User: A glutamate near the acidic C-terminus of my target, a bacterial thioredoxin family protein, faces an arginine of a nanobody.

The target sequence is: MTRIQILGTGCPKCQTLFENARTAANQSGVECELEKVTDLSEIMKYGVMMTPALVINGQVVSSGKIPDPQEIGNMLVEHESRTEGEP

The starting nanobody is: QVQLVESGGGLVQAGGSLRLSCAASESISSFQRMGWFRQAPGPEREFVATIILSSGSTYYRNSVKGRFTISRDNAKNTVYLQMNNMKPEDTAVYYCAANRRLGKFRVEAIDYWGQGTQVTVSS

A model of the two together, with the target as the first chain:
């Protein structure tokens, strides 16, 4: 199951990114667990310079941008296609 | 037993186009996903493109996005890969792949494979 985390403190851009990620998971058919990470101390552990940030299986794939559902879907599918244990 | 048969491979000049076909021995509507992987000498097979057969949604490896288009024809039980603006790095054996149920679309989790078709892009 692919883990999607949205890093952000609840701004309008964070909500948009969360909705785009949910749409991408549904459209791509990738089994996903989607969560918001709103605690600043937890967000800082990822080392991102800007929020909102998109994290897939622990890897930051976007920061300070709001990719659309098609872009996120491609990220989800490409990440799913990797052999287990690849970064 | 399912059979996937690729065709359309061959030699093409850089910048040229090829269209691959994958004909299935049964209705492609019985699959959740179909798509293409490729293998160049050395490394493992890598994902190229997939289509979600229930919705028609398509997804691509970044390096081929905008150049390759996956499509289907349910009446012919066939999935296509239109490859445009081809580059020498696209040289590989291309494999058709299909999964019947929801699952990961990666090499170790593919239910059915074709035998592969060679695509060679000369510079």
């Amino acid at each position: 199951m692919t883990r999607i985390q949205i890093l952000g403190t609840g701004c309008p851009k964070c909500q948009t990114l969360f909705e785009n990620a949910r749409t991408a998971a549904n459209q791509s058919g990738v089994e996903c667990e989607l969560e918001k990470v709103t605690d600043l101390s937890e967000i800082m552990k990822y080392g991102v310079m800007m929020t909102p940030a998109l994290v897939i299986n622990g890897q930051v794939v976007s920061s300070g941008k709001i990719p659309d559902p098609q872009e996120i879907g491609n990220m989800l599918v490409e990440h799913e296609s990797r052999t287990e244990g690849e970064p | 037993q399912v059979q996937l048969v690729e065709s359309g491979g061959g030699l093409v000049q850089a910048g040229g186009s090829l269209r691959l076909s994958c004909a299935a021995s049964e209705s492609i509507s019985s699959f959740q996903r179909m798509g293409w992987f490729r293998q160049a000498p050395g490394p493992e097979r890598e994902f190229v493109a997939t289509i979600i057969l229930s919705s028609g949604s398509t997804y691509y490896r970044n390096s081929v996005k905008g150049r390759f288009t996956i499509s289907r024809d349910n009446a012919k039980n066939t999935v296509y890969l239109q490859m445009n603006n081809m580059k020498p790095e696209d040289t590989a054996v291309y494999y058709c792949a299909a999964n019947r149920r929801l699952g990961k679309f990666r090499v170790e989790a593919i239910d059915y494979w074709g035998q592969g078709t060679q695509v060679t892009v000369s510079s």

What surrounds that glutamate?

Advisor: It is target E80, on a helical stretch that includes N74, V77 and S81, with Q27 and S28 nearby. Numbering is sequential along each chain, without an antibody scheme. Every structure here is modeled, and every verdict on binding is computed from those models rather than measured.

User: The first step is binder R106E, in CDR3. What happens?

Advisor: R106 lies against target E80, S81 and E84, hydrogen-bonds to the R82 backbone and forms a salt bridge with E84. The change is strongly disfavored by the calculation. No reliable pose emerges, probably because this acidic patch repels glutamate.

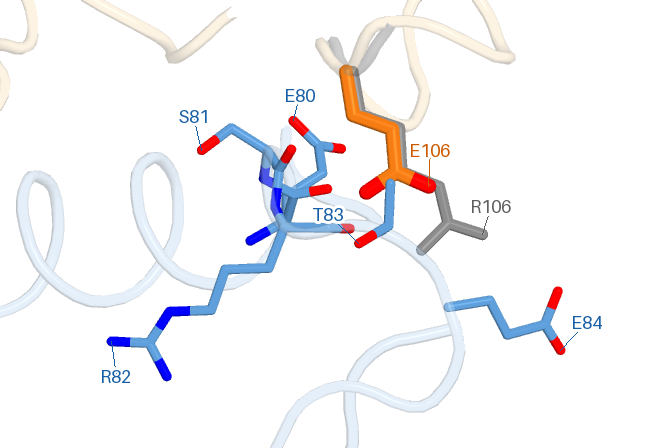
Binder R106E is overlaid on the earlier pose beside target E80 to E84, with the old side chain gray, the new one orange and target residues blue. The close-ups each come from a single predicted structure, whose polar contacts are dashed; the description keeps to bonds found in a majority of the models.

User: What about F105Q/R106Y?

Advisor: Alongside R106's contacts, binder F105 bonds through its backbone to target E80. The pair underperforms in silico and cannot be placed with confidence. Losing the salt bridge may contribute, but the two effects cannot be separated.

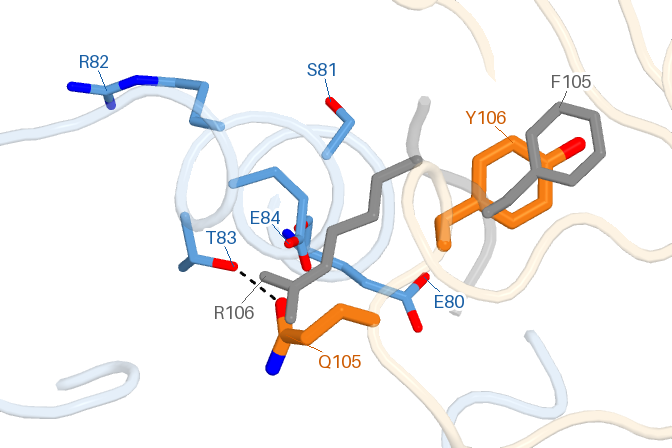
Binder F105Q/R106Y appears with target E80 to E84.

User: And G103H/E108G, also in CDR3?

Advisor: Binder G103 only grazes target E80, and E108 grazes target T83 and E84. Predicted affinity is higher, so this becomes the parent sequence, the base for further changes. H103 still only grazes E80, and G108 has no lasting contact. Removing a negative charge near an acidic surface may help, though neither change is tested alone.

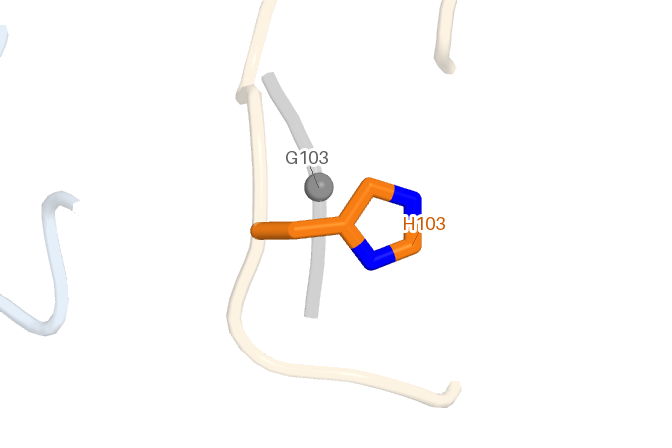
Binder G103H is shown, with no target residue near enough to draw.

User: How does T58R fare in CDR2?

Advisor: Binder T58 hydrogen-bonds through its backbone to target Q70. Predicted binding is about the same, and the parent sequence stays. Arginine keeps that bond, which needs no particular side chain, while binder R106 loses its bond to target R82.

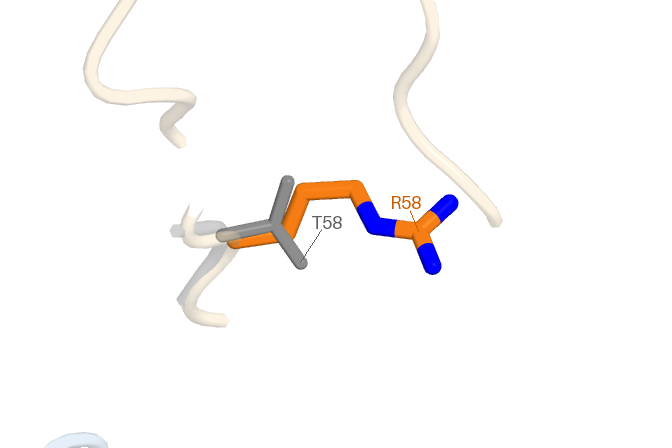
Binder T58R is shown without target residues, none being close enough.

User: What does S57N do next door?

Advisor: Binder S57 just brushes target Q27. The change is favored by the calculation and joins the parent sequence. N57 hydrogen-bonds to the Q27 backbone, suggesting that its longer amide side chain spans a gap that serine cannot.

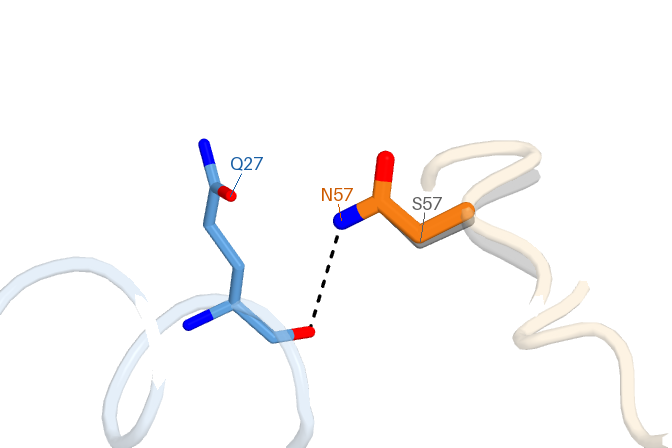
Binder S57N appears beside target Q27.

User: Staying in CDR2, what about Y59S?

Advisor: Binder Y59 hydrogen-bonds to the backbones of target Q27 and S28 and rests against S28, G73, N74 and V77. Serine is predicted to weaken binding greatly. No dependable pose results. Serine retains a hydroxyl, but probably lacks the reach and bulk to bridge these target segments.

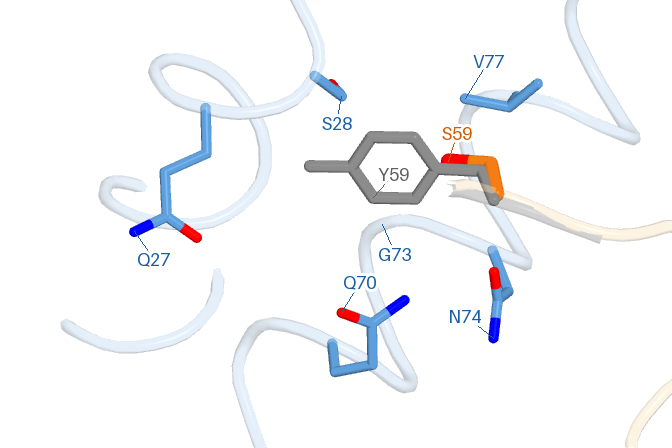
Binder Y59S is overlaid on the earlier pose among target Q27, S28, G73, N74 and V77.

User: And Y59K?

Advisor: This replaces the same bridging tyrosine, and predicted affinity is far lower. The placement is again uncertain. Lysine has length, but a flexible, charged chain is likely a poor substitute for a flat ring tipped with a hydroxyl.

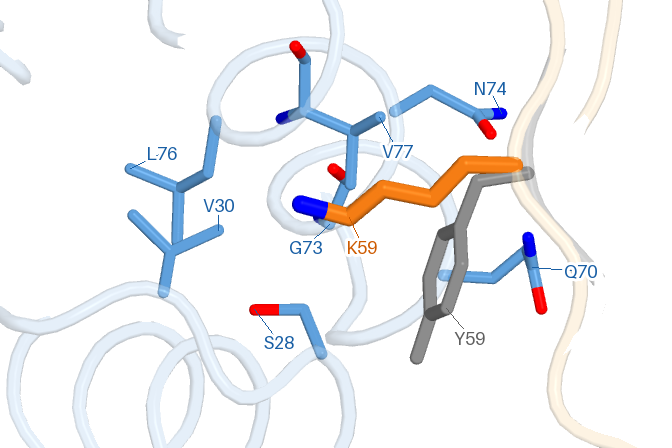
Binder Y59K is overlaid on the earlier pose near target S28, G73, N74 and V77.

User: What happens with F105V?

Advisor: Binder F105 contributes its backbone bond to target E80. Valine underperforms badly in silico, with no trustworthy pose. That bond does not explain the result, since valine could also make it. The ring may help shape CDR3.

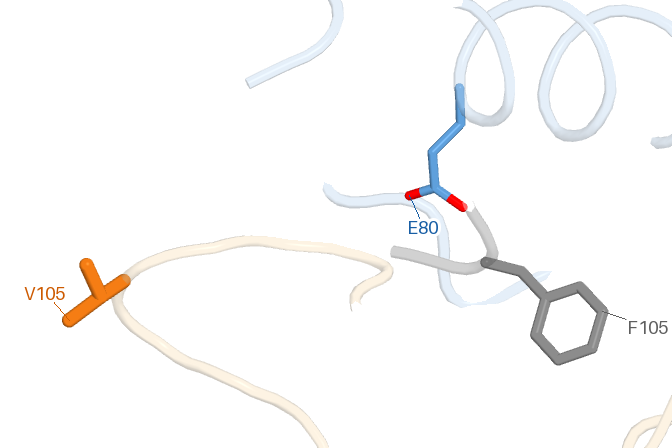
Binder F105V is overlaid on the earlier pose beside target E80.

User: How does R106E behave in the current parent sequence?

Advisor: Here binder R106 simply rests against target S81. The change is again strongly disfavored by the calculation. E106 keeps that contact, so repulsion from the surrounding target glutamates is a likelier cause than lost packing.

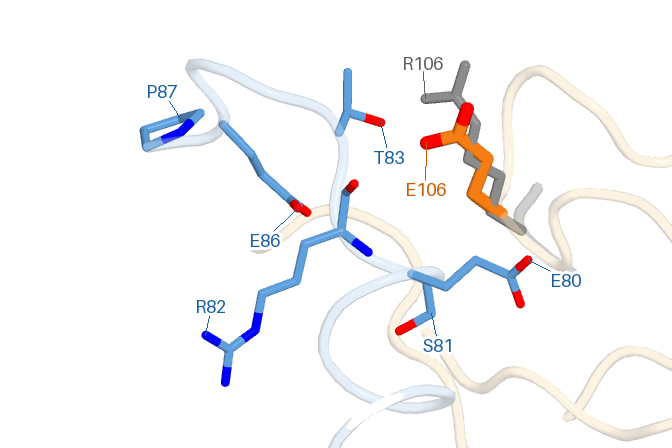
Binder R106E appears with target E80 to T83, E86 and P87.

User: What about F105H?

Advisor: The phenylalanine whose backbone bonds to target E80 gives way to another ring. Binding is predicted to weaken sharply, and the model settles on no convincing pose. Histidine may be too small or too polar to play the same structural role.

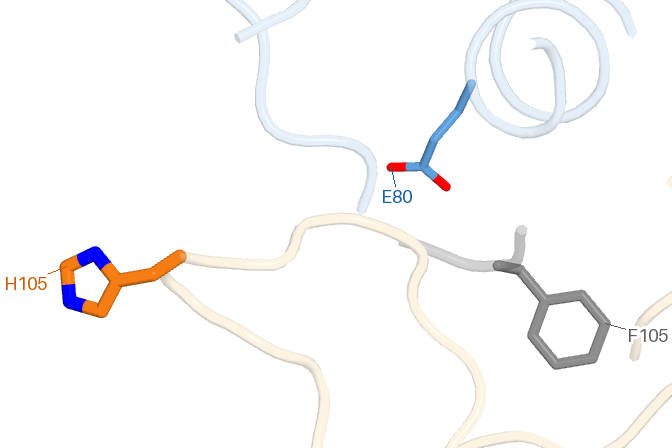
Binder F105H is overlaid on the earlier pose next to target E80.

User: And L102F, earlier in CDR3?

Advisor: Binder L102 makes glancing contact with target G29. Predicted affinity is essentially unchanged, so leucine stays. F102 finds no persistent contact, which suggests that its extra bulk goes unused.

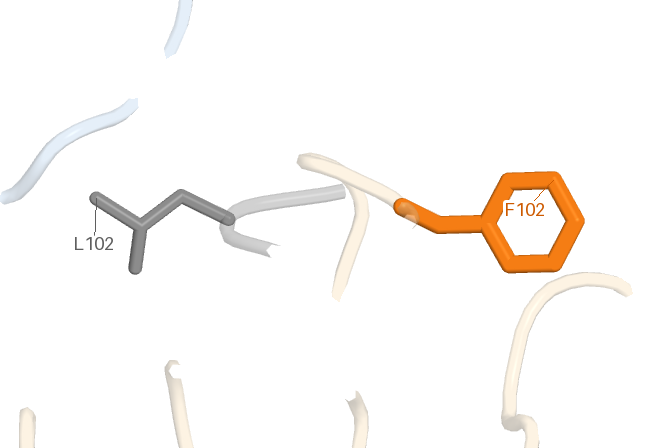
Binder L102F is shown with the old binder overlaid on the new pose and no target residue in range.

User: What does the step R33K/Y59H give?

Advisor: Binder R33, in CDR1, forms a salt bridge with target E80, while Y59 spans the target surface from Q27 and S28 to V77. The pair is heavily disfavored by the calculation, and no pose is credible. Lysine alters the geometry of the charge and histidine shortens the ring's reach, so either or both could be responsible.

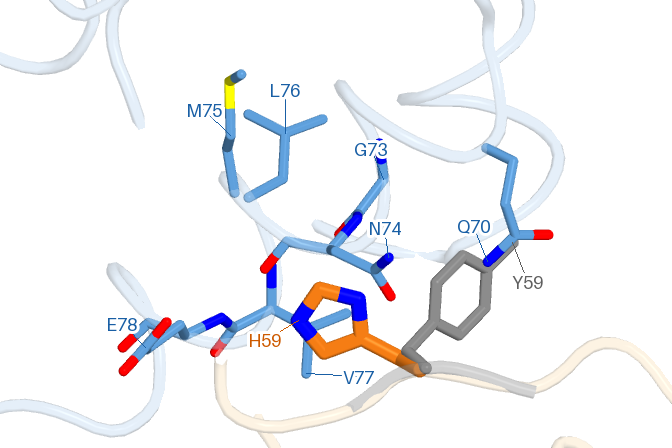
Binder Y59H is overlaid on the earlier pose near target Q70 and G73 to E78.

User: How about R106H?

Advisor: Binder R106 sits against target S81. Predicted affinity is lower, though the drop is smaller than with glutamate. H106 holds the S81 contact, and binder L102 now presses on target G29. A mostly neutral histidine plausibly gives up attraction to the acidic tail without adding repulsion.

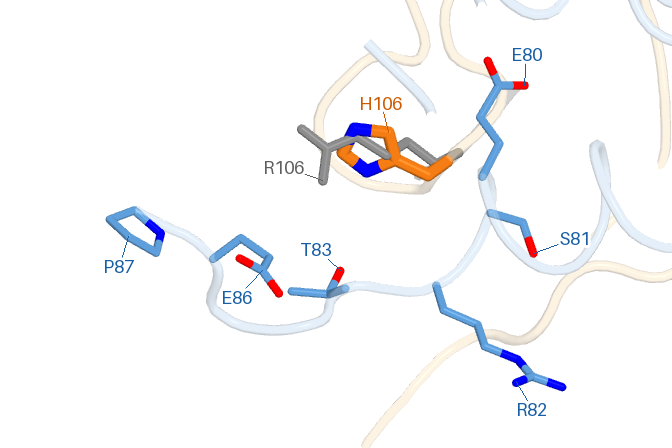
Binder R106H appears with target E80 to T83, E86 and P87.

User: And T58Q?

Advisor: Binder T58 has its backbone bond to target Q70. The variant performs about equally in silico and is not carried forward. Glutamine preserves the bond just as arginine does, consistent with a position that works through its main chain.

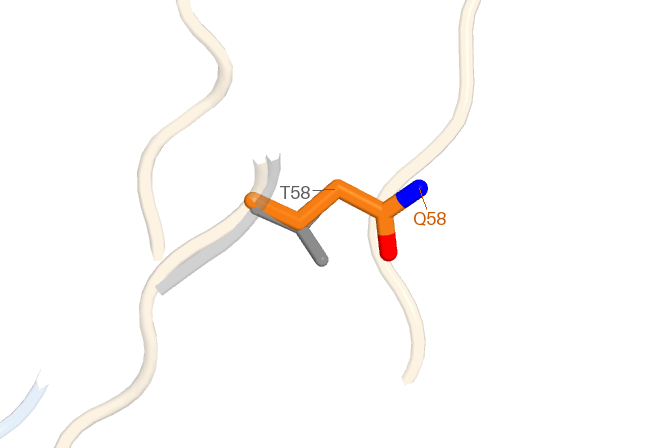
Binder T58Q is shown, with no target residue close enough to include.

User: What does K104G do in CDR3?

Advisor: Binder K104 leans on target E80. Glycine is predicted to strengthen binding and enters the parent sequence. The backbone bond to E80 now comes from G104 instead of F105, and binder H103 gains contact with target E31. Glycine's flexibility may let the loop settle into a better fit, outweighing the lost positive charge.

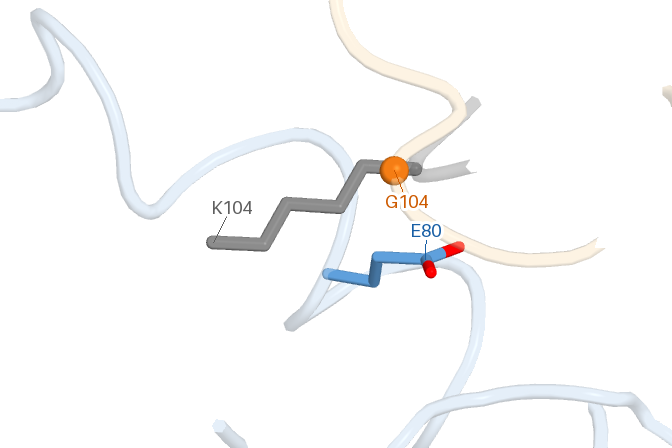
Binder K104G appears beside target E80.

User: With that parent sequence, what about F105N?

Advisor: Binder F105 now only skims target E80 and S81. Asparagine underperforms severely in silico. N105 and R106 both lie against target E80, and binder R33 gains a bond to the target S28 backbone. However, binder I52 leaves S28, and N57 and Y59 lose their bonds to target Q27. These shifts in CDR2 suggest that the large hydrophobic ring supports the whole binding arrangement, which would also fit the other replacements at 105.

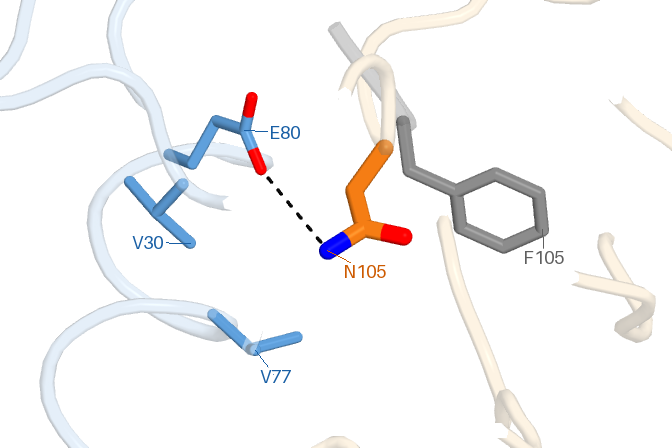
Binder F105N appears with target V30, V77 and E80.

User: And R33H?

Advisor: Binder R33 holds the salt bridge to target E80. With histidine, predicted affinity is far lower. H33 has no stable target contact, and the bonds from binder Y59 to target Q27 and from G104 to E80 disappear. Binder F105 gains contact with target V30 and V77, and R106 with E80, without making up the loss. Arginine's length and charge probably anchor E80.

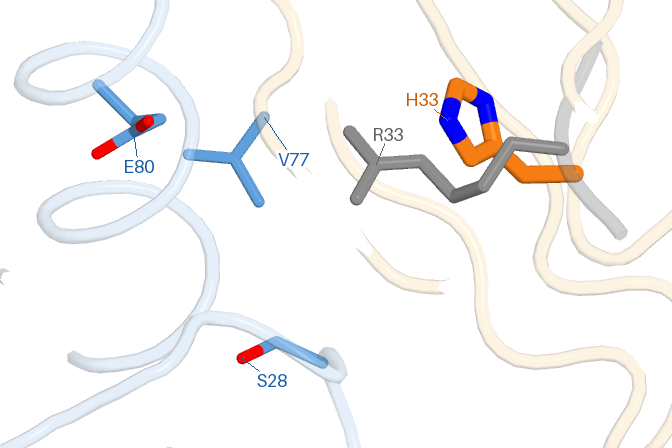
Binder R33H appears with target S28, V77 and E80.

User: Which design comes out best overall?

Advisor: The one carrying S57N/G103H/K104G/E108G. It far outperforms the starting nanobody in silico, and its interface is predicted with confidence.

Its sequence is: QVQLVESGGGLVQAGGSLRLSCAASESISSFQRMGWFRQAPGPEREFVATIILSSGNTYYRNSVKGRFTISRDNAKNTVYLQMNNMKPEDTAVYYCAANRRLHGFRVGAIDYWGQGTQVTVSS

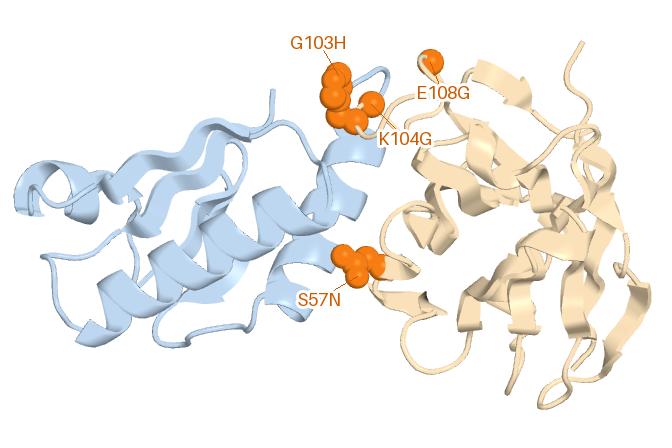
The whole final complex shows the target in pale blue and the binder in pale orange, with side chains that differ from the start as orange spheres.

User: So what does this target want from a binder?

Advisor: The predictions favor holding target E80 with an arginine at binder position 33 and the backbone of a glycine at 104. They favor tyrosine at 59, linking target Q27 and S28 to the helix bearing V77, and asparagine at 57 to reach the Q27 backbone. In CDR3 they prefer phenylalanine at 105, probably as structural support, and arginine at 106 beside the acidic tail. H103 and G108 are supported only as a pair.

The modeled framework also takes part, although no step tests it. Binder F47 covers target V77 and S81, R61 forms a salt bridge with target E78, and E44 sits near the like charge of target E86.

Binder positions 58 and 102 tolerate the replacements tried, without gain. The calculations argue against an acidic residue at 106, smaller or more polar substitutes for Y59 and F105, and giving up the salt bridge from R33.